Scientist: Here are the two sequences the conversation rests on. The target is a DUF2190 family protein from Pseudomonadota, possibly just one domain of it.
Target: MKNYLQKGESVTIVAPHAVASGGMVVSGLLAGVAGHDAEQGTPVEAHLQGCYALAKISAQAWTVGQPIYVNATSRLVTNVPVAGAILIGVSIEAAANPSPTGAVRLNGAIPAAAAT
Starting binder: GPAEVTLKAKDLDDFYFEHMVANLRQDLGAEVTAVDTKNREVTALISFEQFEKFMINMEIMYKEMGKEKSWEKQKKEFEKIREKVKAAQ

Predicted starting complex, target first:
Amino acid sequence: MKNYLQKGESVTIVAPHAVASGGMVVSGLLAGVAGHDAEQGTPVEAHLQGCYALAKISAQAWTVGQPIYVNATSRLVTNVPVAGAILIGVSIEAAANPSPTGAVRLNGAIPAAAAT
Amino acid sequence: GPAEVTLKAKDLDDFYFEHMVANLRQDLGAEVTAVDTKNREVTALISFEQFEKFMINMEIMYKEMGKEKSWEKQKKEFEKIREKVKAAQ
Repeated sequence: MKNYLQKGESVTIVAPHAVASGGMVVSGLLAGVAGHDAEQGTPVEAHLQGCYALAKISAQAWTVGQPIYVNATSRLVTNVPVAGAILIGVSIEAAANPSPTGAVRLNGAIPAAAAT
Repeated sequence: GPAEVTLKAKDLDDFYFEHMVANLRQDLGAEVTAVDTKNREVTALISFEQFEKFMINMEIMYKEMGKEKSWEKQKKEFEKIREKVKAAQ
């Protein structure tokens, strides 16, 4: 196949912000988990699929199957559909209020056109 | 029973203010009756038990923002409301 580039479970992008390994990378509608540390403006491998323990809004309880969002400013995940947030997947474990991380299965999809 | 109170948190940005409202409505189950985002105010029917949990959650939220000093001032304002909620229980 002459136009195949790579398996799309991860992509390399220019980091839009500094990020540590395991942190969220957010660029427009693309949201993924950084495979390594990267400074802003350098290449980073963003993982778009898989299950990850991600930093969440601490004072928020989760139940299994809740939709999970991230925005570019906080890069914390939340079950609240705040303005400008990107739906990234679903919660796969309950999480207490408070708790620092939540388990998320990334959907690997780009959200539909901008929510109204 | 629950008391109707207005909780104001001027130091929150839009993101954290939305999470303050969600904490009341979703996690604590308080009935939110008005939201004034411009003035960072939320009006809710809140029980004393819910108010106590709200205070804990707000401290955590302020620490998460790196605003522990602002919390000390904000806490004093919320303490004034505690007596009203306690009296209504």

Scientist: Where does the binder sit, and how solid is that picture?

Colleague: Everything here, structures and outcomes alike, is computed; nothing has been measured. In the model, the binder is a small helical protein that lays helices 1 and 2 across loops of the target. The target offers greasy side chains there, chiefly Ile57, Leu76, Val80 and Val82, among small or polar residues such as Ser58, Ala59, Thr78 and Asn97. On the binder, Phe15, Tyr16, Glu18, His19, Ala22 and Asp27 of helix 1 make contact, as do Asn57, Ile60 and Glu64 of helix 2.

Scientist: The first step is on helix 2: Glu64 to Phe. How does it compare with the starting design?

Colleague: It is predicted to weaken binding severely, so the starting design remains the baseline. There, the binder's Glu64 rests against target Ile57 and hydrogen-bonds to Ser58, including its backbone. With Phe64, the model no longer settles on a trustworthy bound arrangement. Phe is greasy enough for Ile57 but cannot replace the hydrogen bonds, which is a likely reason for the drop.

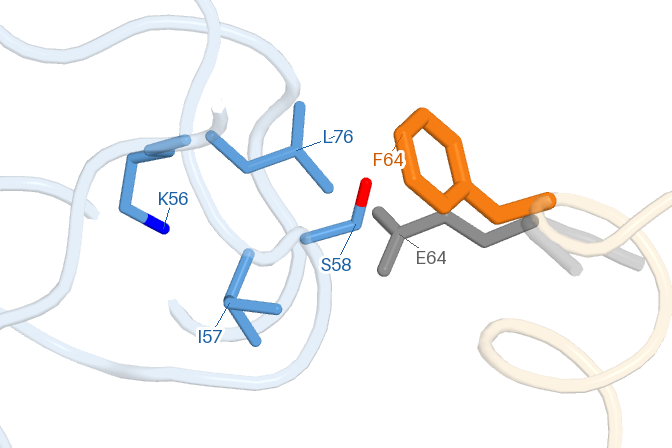
Glu64 to Phe, with the old side chain gray, the new one orange and target residues Lys56, Ile57, Ser58 and Leu76 blue, the variant being laid onto the earlier pose. Only one of the repeated predictions is pictured each time, with dashes for its possible hydrogen bonds; the text follows the consensus of the predictions, so the two can differ.

Scientist: Next, helix 1: Asp27 to Ile. What happens?

Colleague: It ranks far lower than the baseline and is not kept. The binder's Asp27 hydrogen-bonds to the target's Asn97 and to the backbone of Ala61. Ile27 leaves no dependable pose to read. Ile has neither charge nor hydrogen-bonding groups in its side chain, so losing those two bonds probably matters.

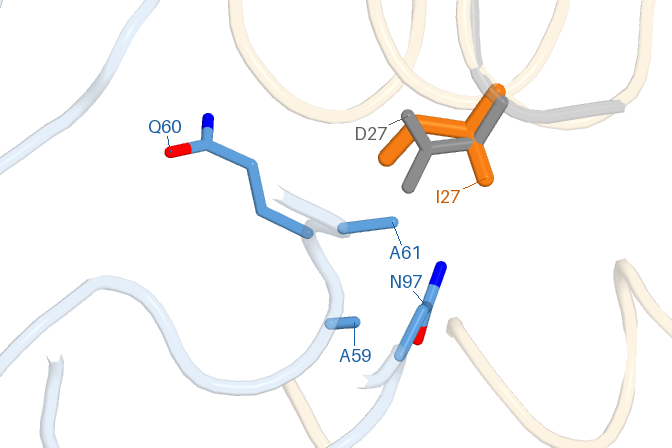
Asp27 to Ile, laid onto the earlier pose, with target residues Ala59, Gln60, Ala61 and Asn97.

Scientist: Then helix 3, with Glu72 to Lys. Does a charge swap there change anything?

Colleague: Yes, it is predicted to strengthen binding, and Lys72 joins the baseline. Neither the old Glu72 nor the new Lys72 has a steady contact with the target, so the interface does not explain the gain. The edit reverses a charge away from the contact surface, and how that helps is left open.

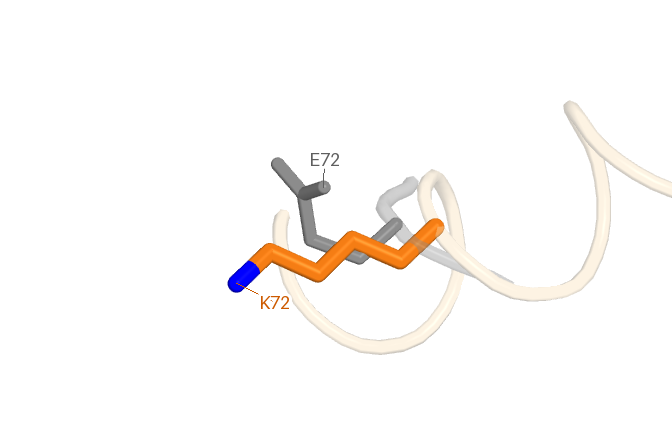
Glu72 to Lys on the binder, with no target residue close enough to be drawn.

Scientist: With Lys72 in place, the next edit is Glu18 to Gln, on helix 1.

Colleague: By the score it is inferior to the baseline, so Glu18 stays. The binder's Glu18 lies against target Val82 and hydrogen-bonds to the backbone of Ala83, and Gln18 does both as well. The edit removes a negative charge while keeping nearly the same size, but the contacts themselves give no reason for the lower rank.

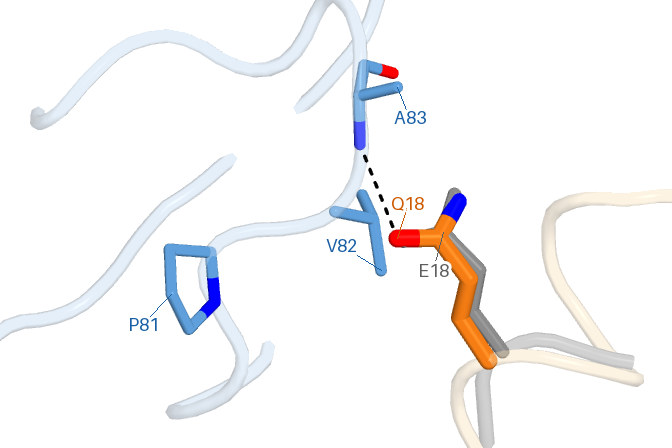
Glu18 to Gln, with target residues Pro81, Val82 and Ala83.

Scientist: On helix 2, what does Asn57 to Asp do?

Colleague: This one is superior by the score, and the baseline now carries both Asp57 and Lys72. Asn57 touches target Ala59 and hydrogen-bonds to Asn97; Asp57 keeps both contacts. Nearby, the binder's Met61 loses its packing against Ala59. The gain therefore doesn't come from a longer contact list. Perhaps a negative charge suits the polar Asn97 better, but that is only an inference.

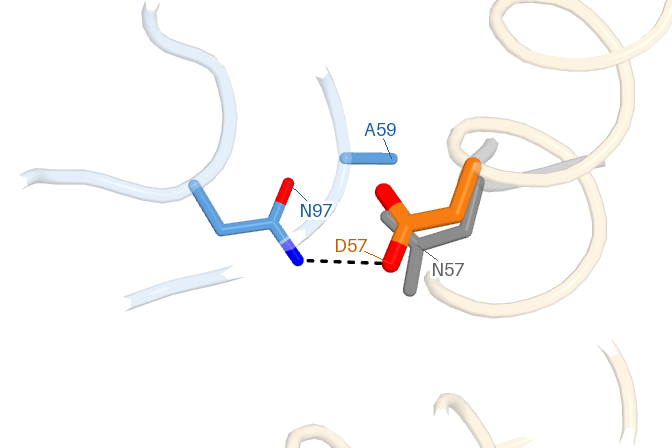
Asn57 to Asp, with target residues Ala59 and Asn97.

Scientist: Glu18 to Gln comes up again, this time on the baseline with Asp57. Is the answer the same?

Colleague: Not quite: it is predicted to leave binding about unchanged, and Glu18 is retained. Gln18 again keeps its place against the target's Val82 and its hydrogen bond to the backbone of Ala83, while the binder's Phe15 picks up contact with Ile57. Taken together, the two tests suggest that the charge at position 18 matters little, or that its effect depends on the rest of the design.

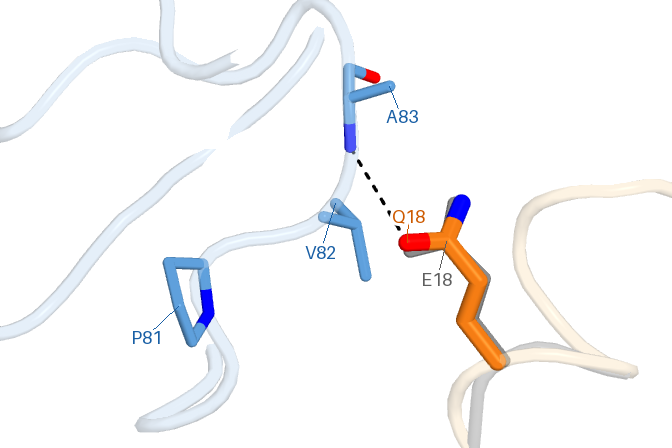
Glu18 to Gln on the baseline carrying Asp57, with target residues Pro81, Val82 and Ala83.

Scientist: Back to position 64 on helix 2. What about Glu64 to Arg?

Colleague: That is expected to hurt binding badly, and the baseline stands. Its Glu64 now sits against both Ile57 and Leu76 of the target and hydrogen-bonds to the backbone of Ser58. Arg64 yields no reliable placement. Arg is long and can hydrogen-bond, but its charge is opposite, so polarity alone seems not to be enough here.

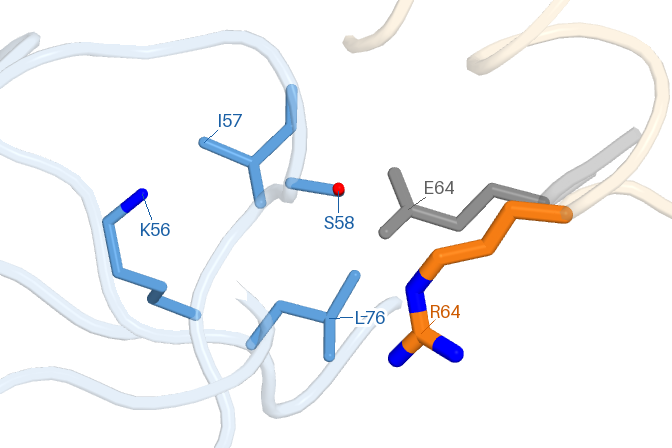
Glu64 to Arg, laid onto the earlier pose, with target residues Lys56, Ile57, Ser58 and Leu76.

Scientist: And Glu64 to Asn, which is polar but uncharged?

Colleague: It also ranks far lower, so Glu64 remains. The contacts at stake are the same: Ile57, Leu76 and the Ser58 backbone on the target. Once more the modelled complex cannot be trusted. Asn is both shorter than Glu and neutral, and either difference could be to blame.

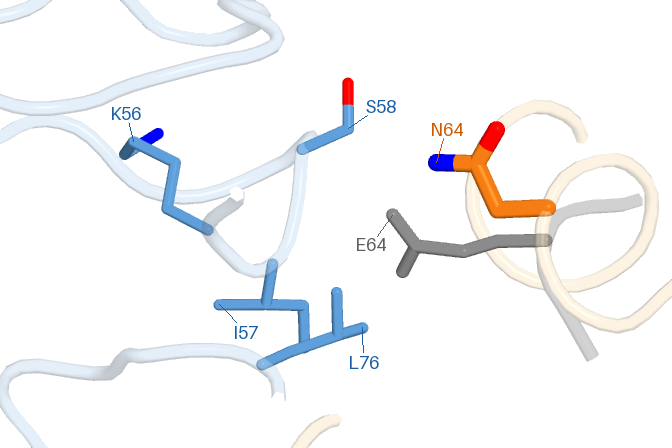
Glu64 to Asn, laid onto the earlier pose, with target residues Lys56, Ile57, Ser58 and Leu76.

Scientist: Phe15 to Leu, on helix 1, trades one greasy side chain for another. Is that tolerated?

Colleague: No, the prediction is a large loss of binding, and Phe15 is kept. In the baseline, the binder's Phe15 covers target Asn71, Ser74 and Val82. With Leu15 the model finds no convincing bound state. Leu is greasy too, but smaller and without a ring, so bulk or aromaticity appears to count.

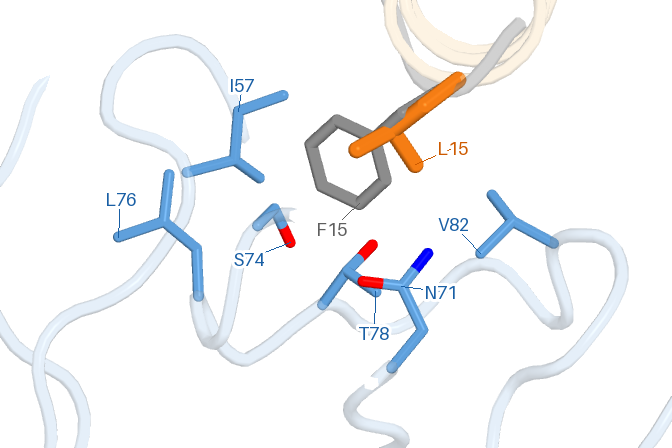
Phe15 to Leu, laid onto the earlier pose, with target residues Ile57, Asn71, Ser74, Leu76, Thr78 and Val82.

Scientist: What about Ile60 to Asp, on helix 2?

Colleague: It is far inferior by the score and is dropped. The binder's Ile60 presses against Ala59 and Pro98 of the target, both nonpolar. For Asp60 there is no pose worth reading contacts from. A charged side chain is a poor match for nonpolar neighbors, which plausibly accounts for the result.

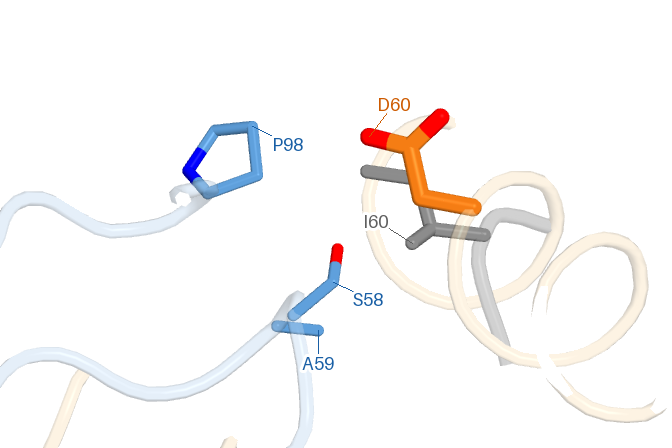
Ile60 to Asp, with target residues Ser58, Ala59 and Pro98.

Scientist: Phe15 again, now to Asn.

Colleague: Binding is predicted to be much weaker, and the baseline doesn't move. The contacts at risk are again Asn71, Ser74 and Val82 on the target, and the complex is no longer modelled with confidence. Asn is small and polar, so it would be expected to cover Val82 poorly. Two polar neighbors on the target evidently don't make a polar side chain welcome.

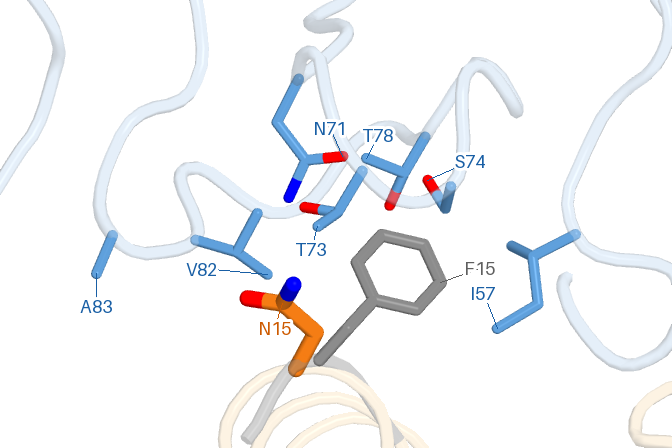
Phe15 to Asn, laid onto the earlier pose, with target residues Ile57, Asn71, Thr73, Ser74, Thr78, Val82 and Ala83.

Scientist: Met61 to Ser, on helix 2?

Colleague: That ranks lower than the baseline, though not drastically, and Met61 stays. Both Met61 and Ser61 only graze the target's Ala59. Around them, the binder's Phe15 gains contact with Ile57, while Glu64 gives up Ile57 and adds a hydrogen bond to Ser58. That mixed exchange doesn't clearly explain the drop; the loss of a larger greasy side chain may contribute.

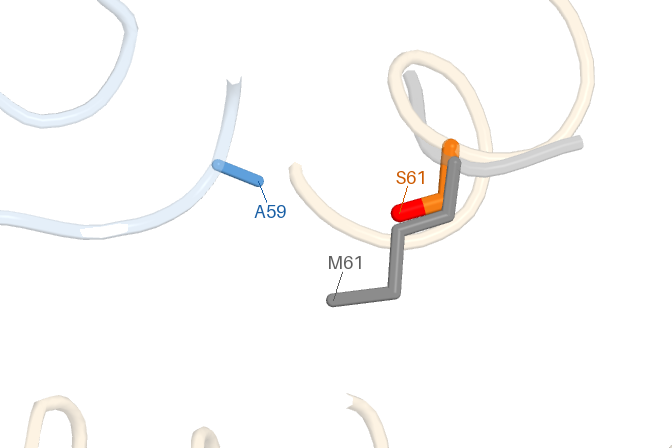
Met61 to Ser, with target residue Ala59.

Scientist: On helix 1, His19 to Phe keeps an aromatic ring. How does it fare?

Colleague: It is expected to hurt binding severely, so His19 is retained. The binder's His19 packs among Ile57, Thr78 and Val80 of the target and hydrogen-bonds to Thr78. Phe19 gives no pose to rely on. Phe keeps the ring but cannot form that hydrogen bond, which probably makes the difference.

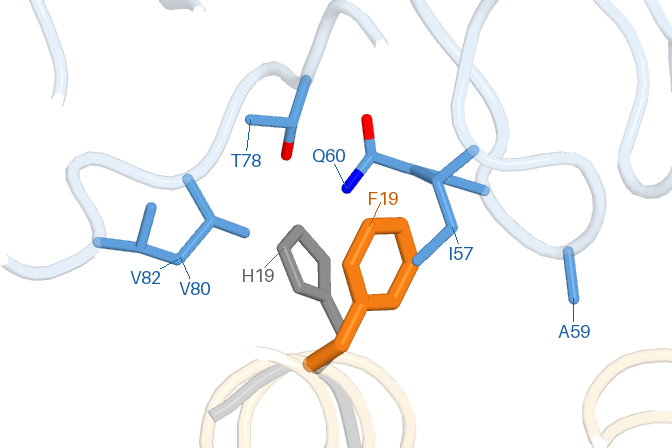
His19 to Phe, laid onto the earlier pose, with target residues Ile57, Ala59, Gln60, Thr78, Val80 and Val82.

Scientist: Gln26 to Arg, also on helix 1?

Colleague: The prediction barely shifts, and Gln26 stays in the baseline. Gln26 hydrogen-bonds to target Asn79. Arg26 keeps that bond, adds one to the Asn79 backbone and packs against the same residue. The extra contacts bring no predicted benefit, a reminder that more contacts need not mean a better rank.

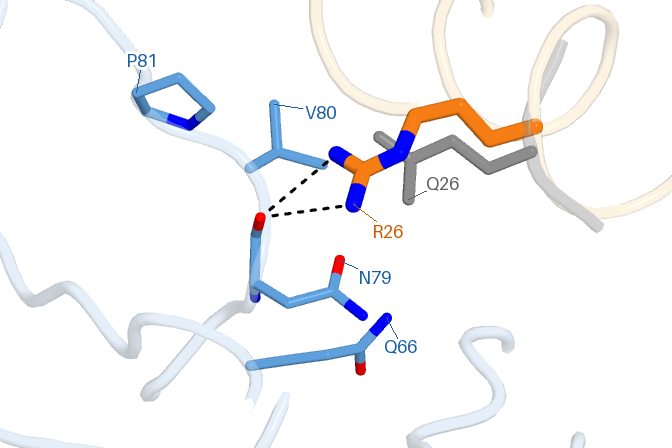
Gln26 to Arg, with target residues Gln66, Asn79, Val80 and Pro81.

Scientist: Then Asn23 to Gly, on the same helix.

Colleague: It ranks far below the baseline and isn't adopted. The binder's Asn23 makes only marginal contact with target Ala59 and Asn97, yet Gly23 leaves the bound pose unresolved. So little contact can hardly explain so large a loss. Gly makes helices more flexible, so the damage may be to the binder's own shape.

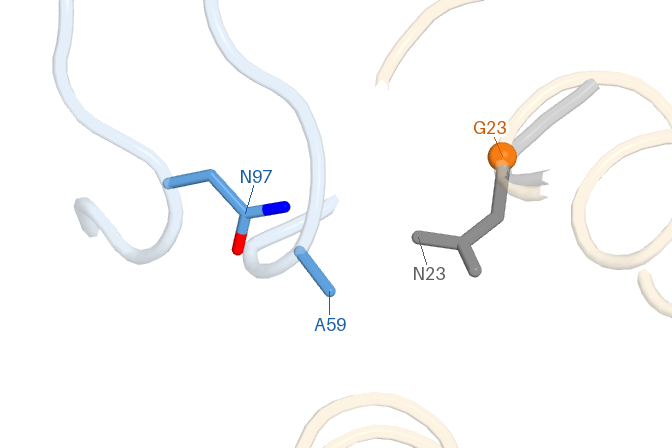
Asn23 to Gly, laid onto the earlier pose, with target residues Ala59 and Asn97.

Scientist: And Glu64 to Leu?

Colleague: It is predicted to weaken binding greatly, so Glu64 holds its place. Leu64 could suit the target's greasy Ile57 and Leu76, but it cannot hydrogen-bond to the Ser58 backbone as Glu64 does. The bound arrangement is again uncertain. Losing that polar contact is the likeliest reason.

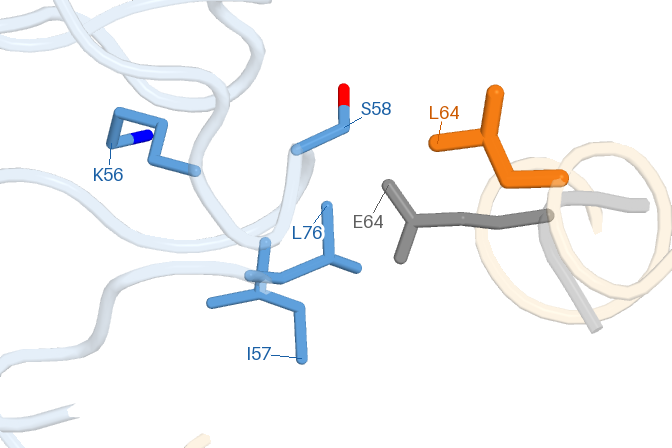
Glu64 to Leu, laid onto the earlier pose, with target residues Lys56, Ile57, Ser58 and Leu76.

Scientist: So which design comes out on top?

Colleague: The baseline with Glu72 to Lys and Asn57 to Asp. It ranks far higher than the starting design, and its interface is modelled with confidence.
Final binder: GPAEVTLKAKDLDDFYFEHMVANLRQDLGAEVTAVDTKNREVTALISFEQFEKFMIDMEIMYKEMGKEKSWKKQKKEFEKIREKVKAAQ

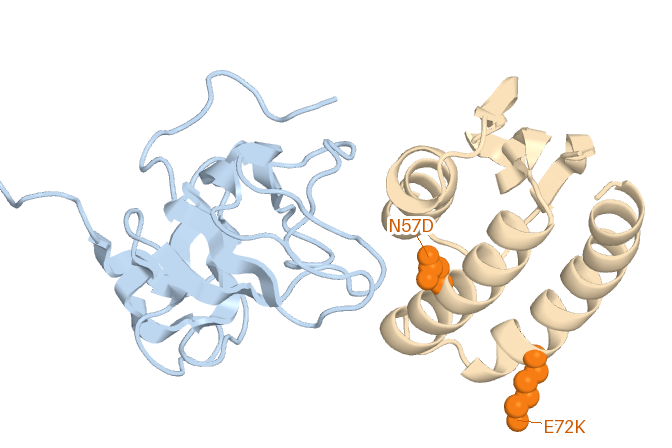
The whole final complex, with the target pale blue, the binder pale orange and the side chains that differ from the start shown as orange spheres.

Scientist: What does this target want from a binder, then?

Colleague: The predictions favor a greasy core with well-placed polar groups. Position 15 wants Phe, since neither Leu nor Asn replaces it beside Asn71, Ser74 and Val82. Position 60 wants a nonpolar side chain against Ala59 and Pro98; Asp fails there. Position 19 favors His, which pairs packing with a hydrogen bond to Thr78, and position 27 favors Asp, facing Asn97 and the Ala61 backbone, although only one replacement was tried at each.

Position 64 is the most thoroughly tested. Phe, Leu, Asn and Arg all fail, so Glu's combination of length, negative charge and hydrogen bonding beside Ile57, Leu76 and Ser58 seems needed. Gln and Asp are untried, so length and charge can't be separated. At 57, Asp is favored over Asn next to Asn97.

Positions 18 and 26 look more forgiving: Gln at 18 ranks lower or level depending on the baseline, and Arg at 26 changes little. Met61 is modestly preferred over Ser. Lys72 helps without touching the target, for reasons still unclear. What to avoid is Gly at position 23 in helix 1, a charge against the Ala59 and Pro98 patch, and a purely greasy side chain where Glu64 or Asp27 makes its hydrogen bonds.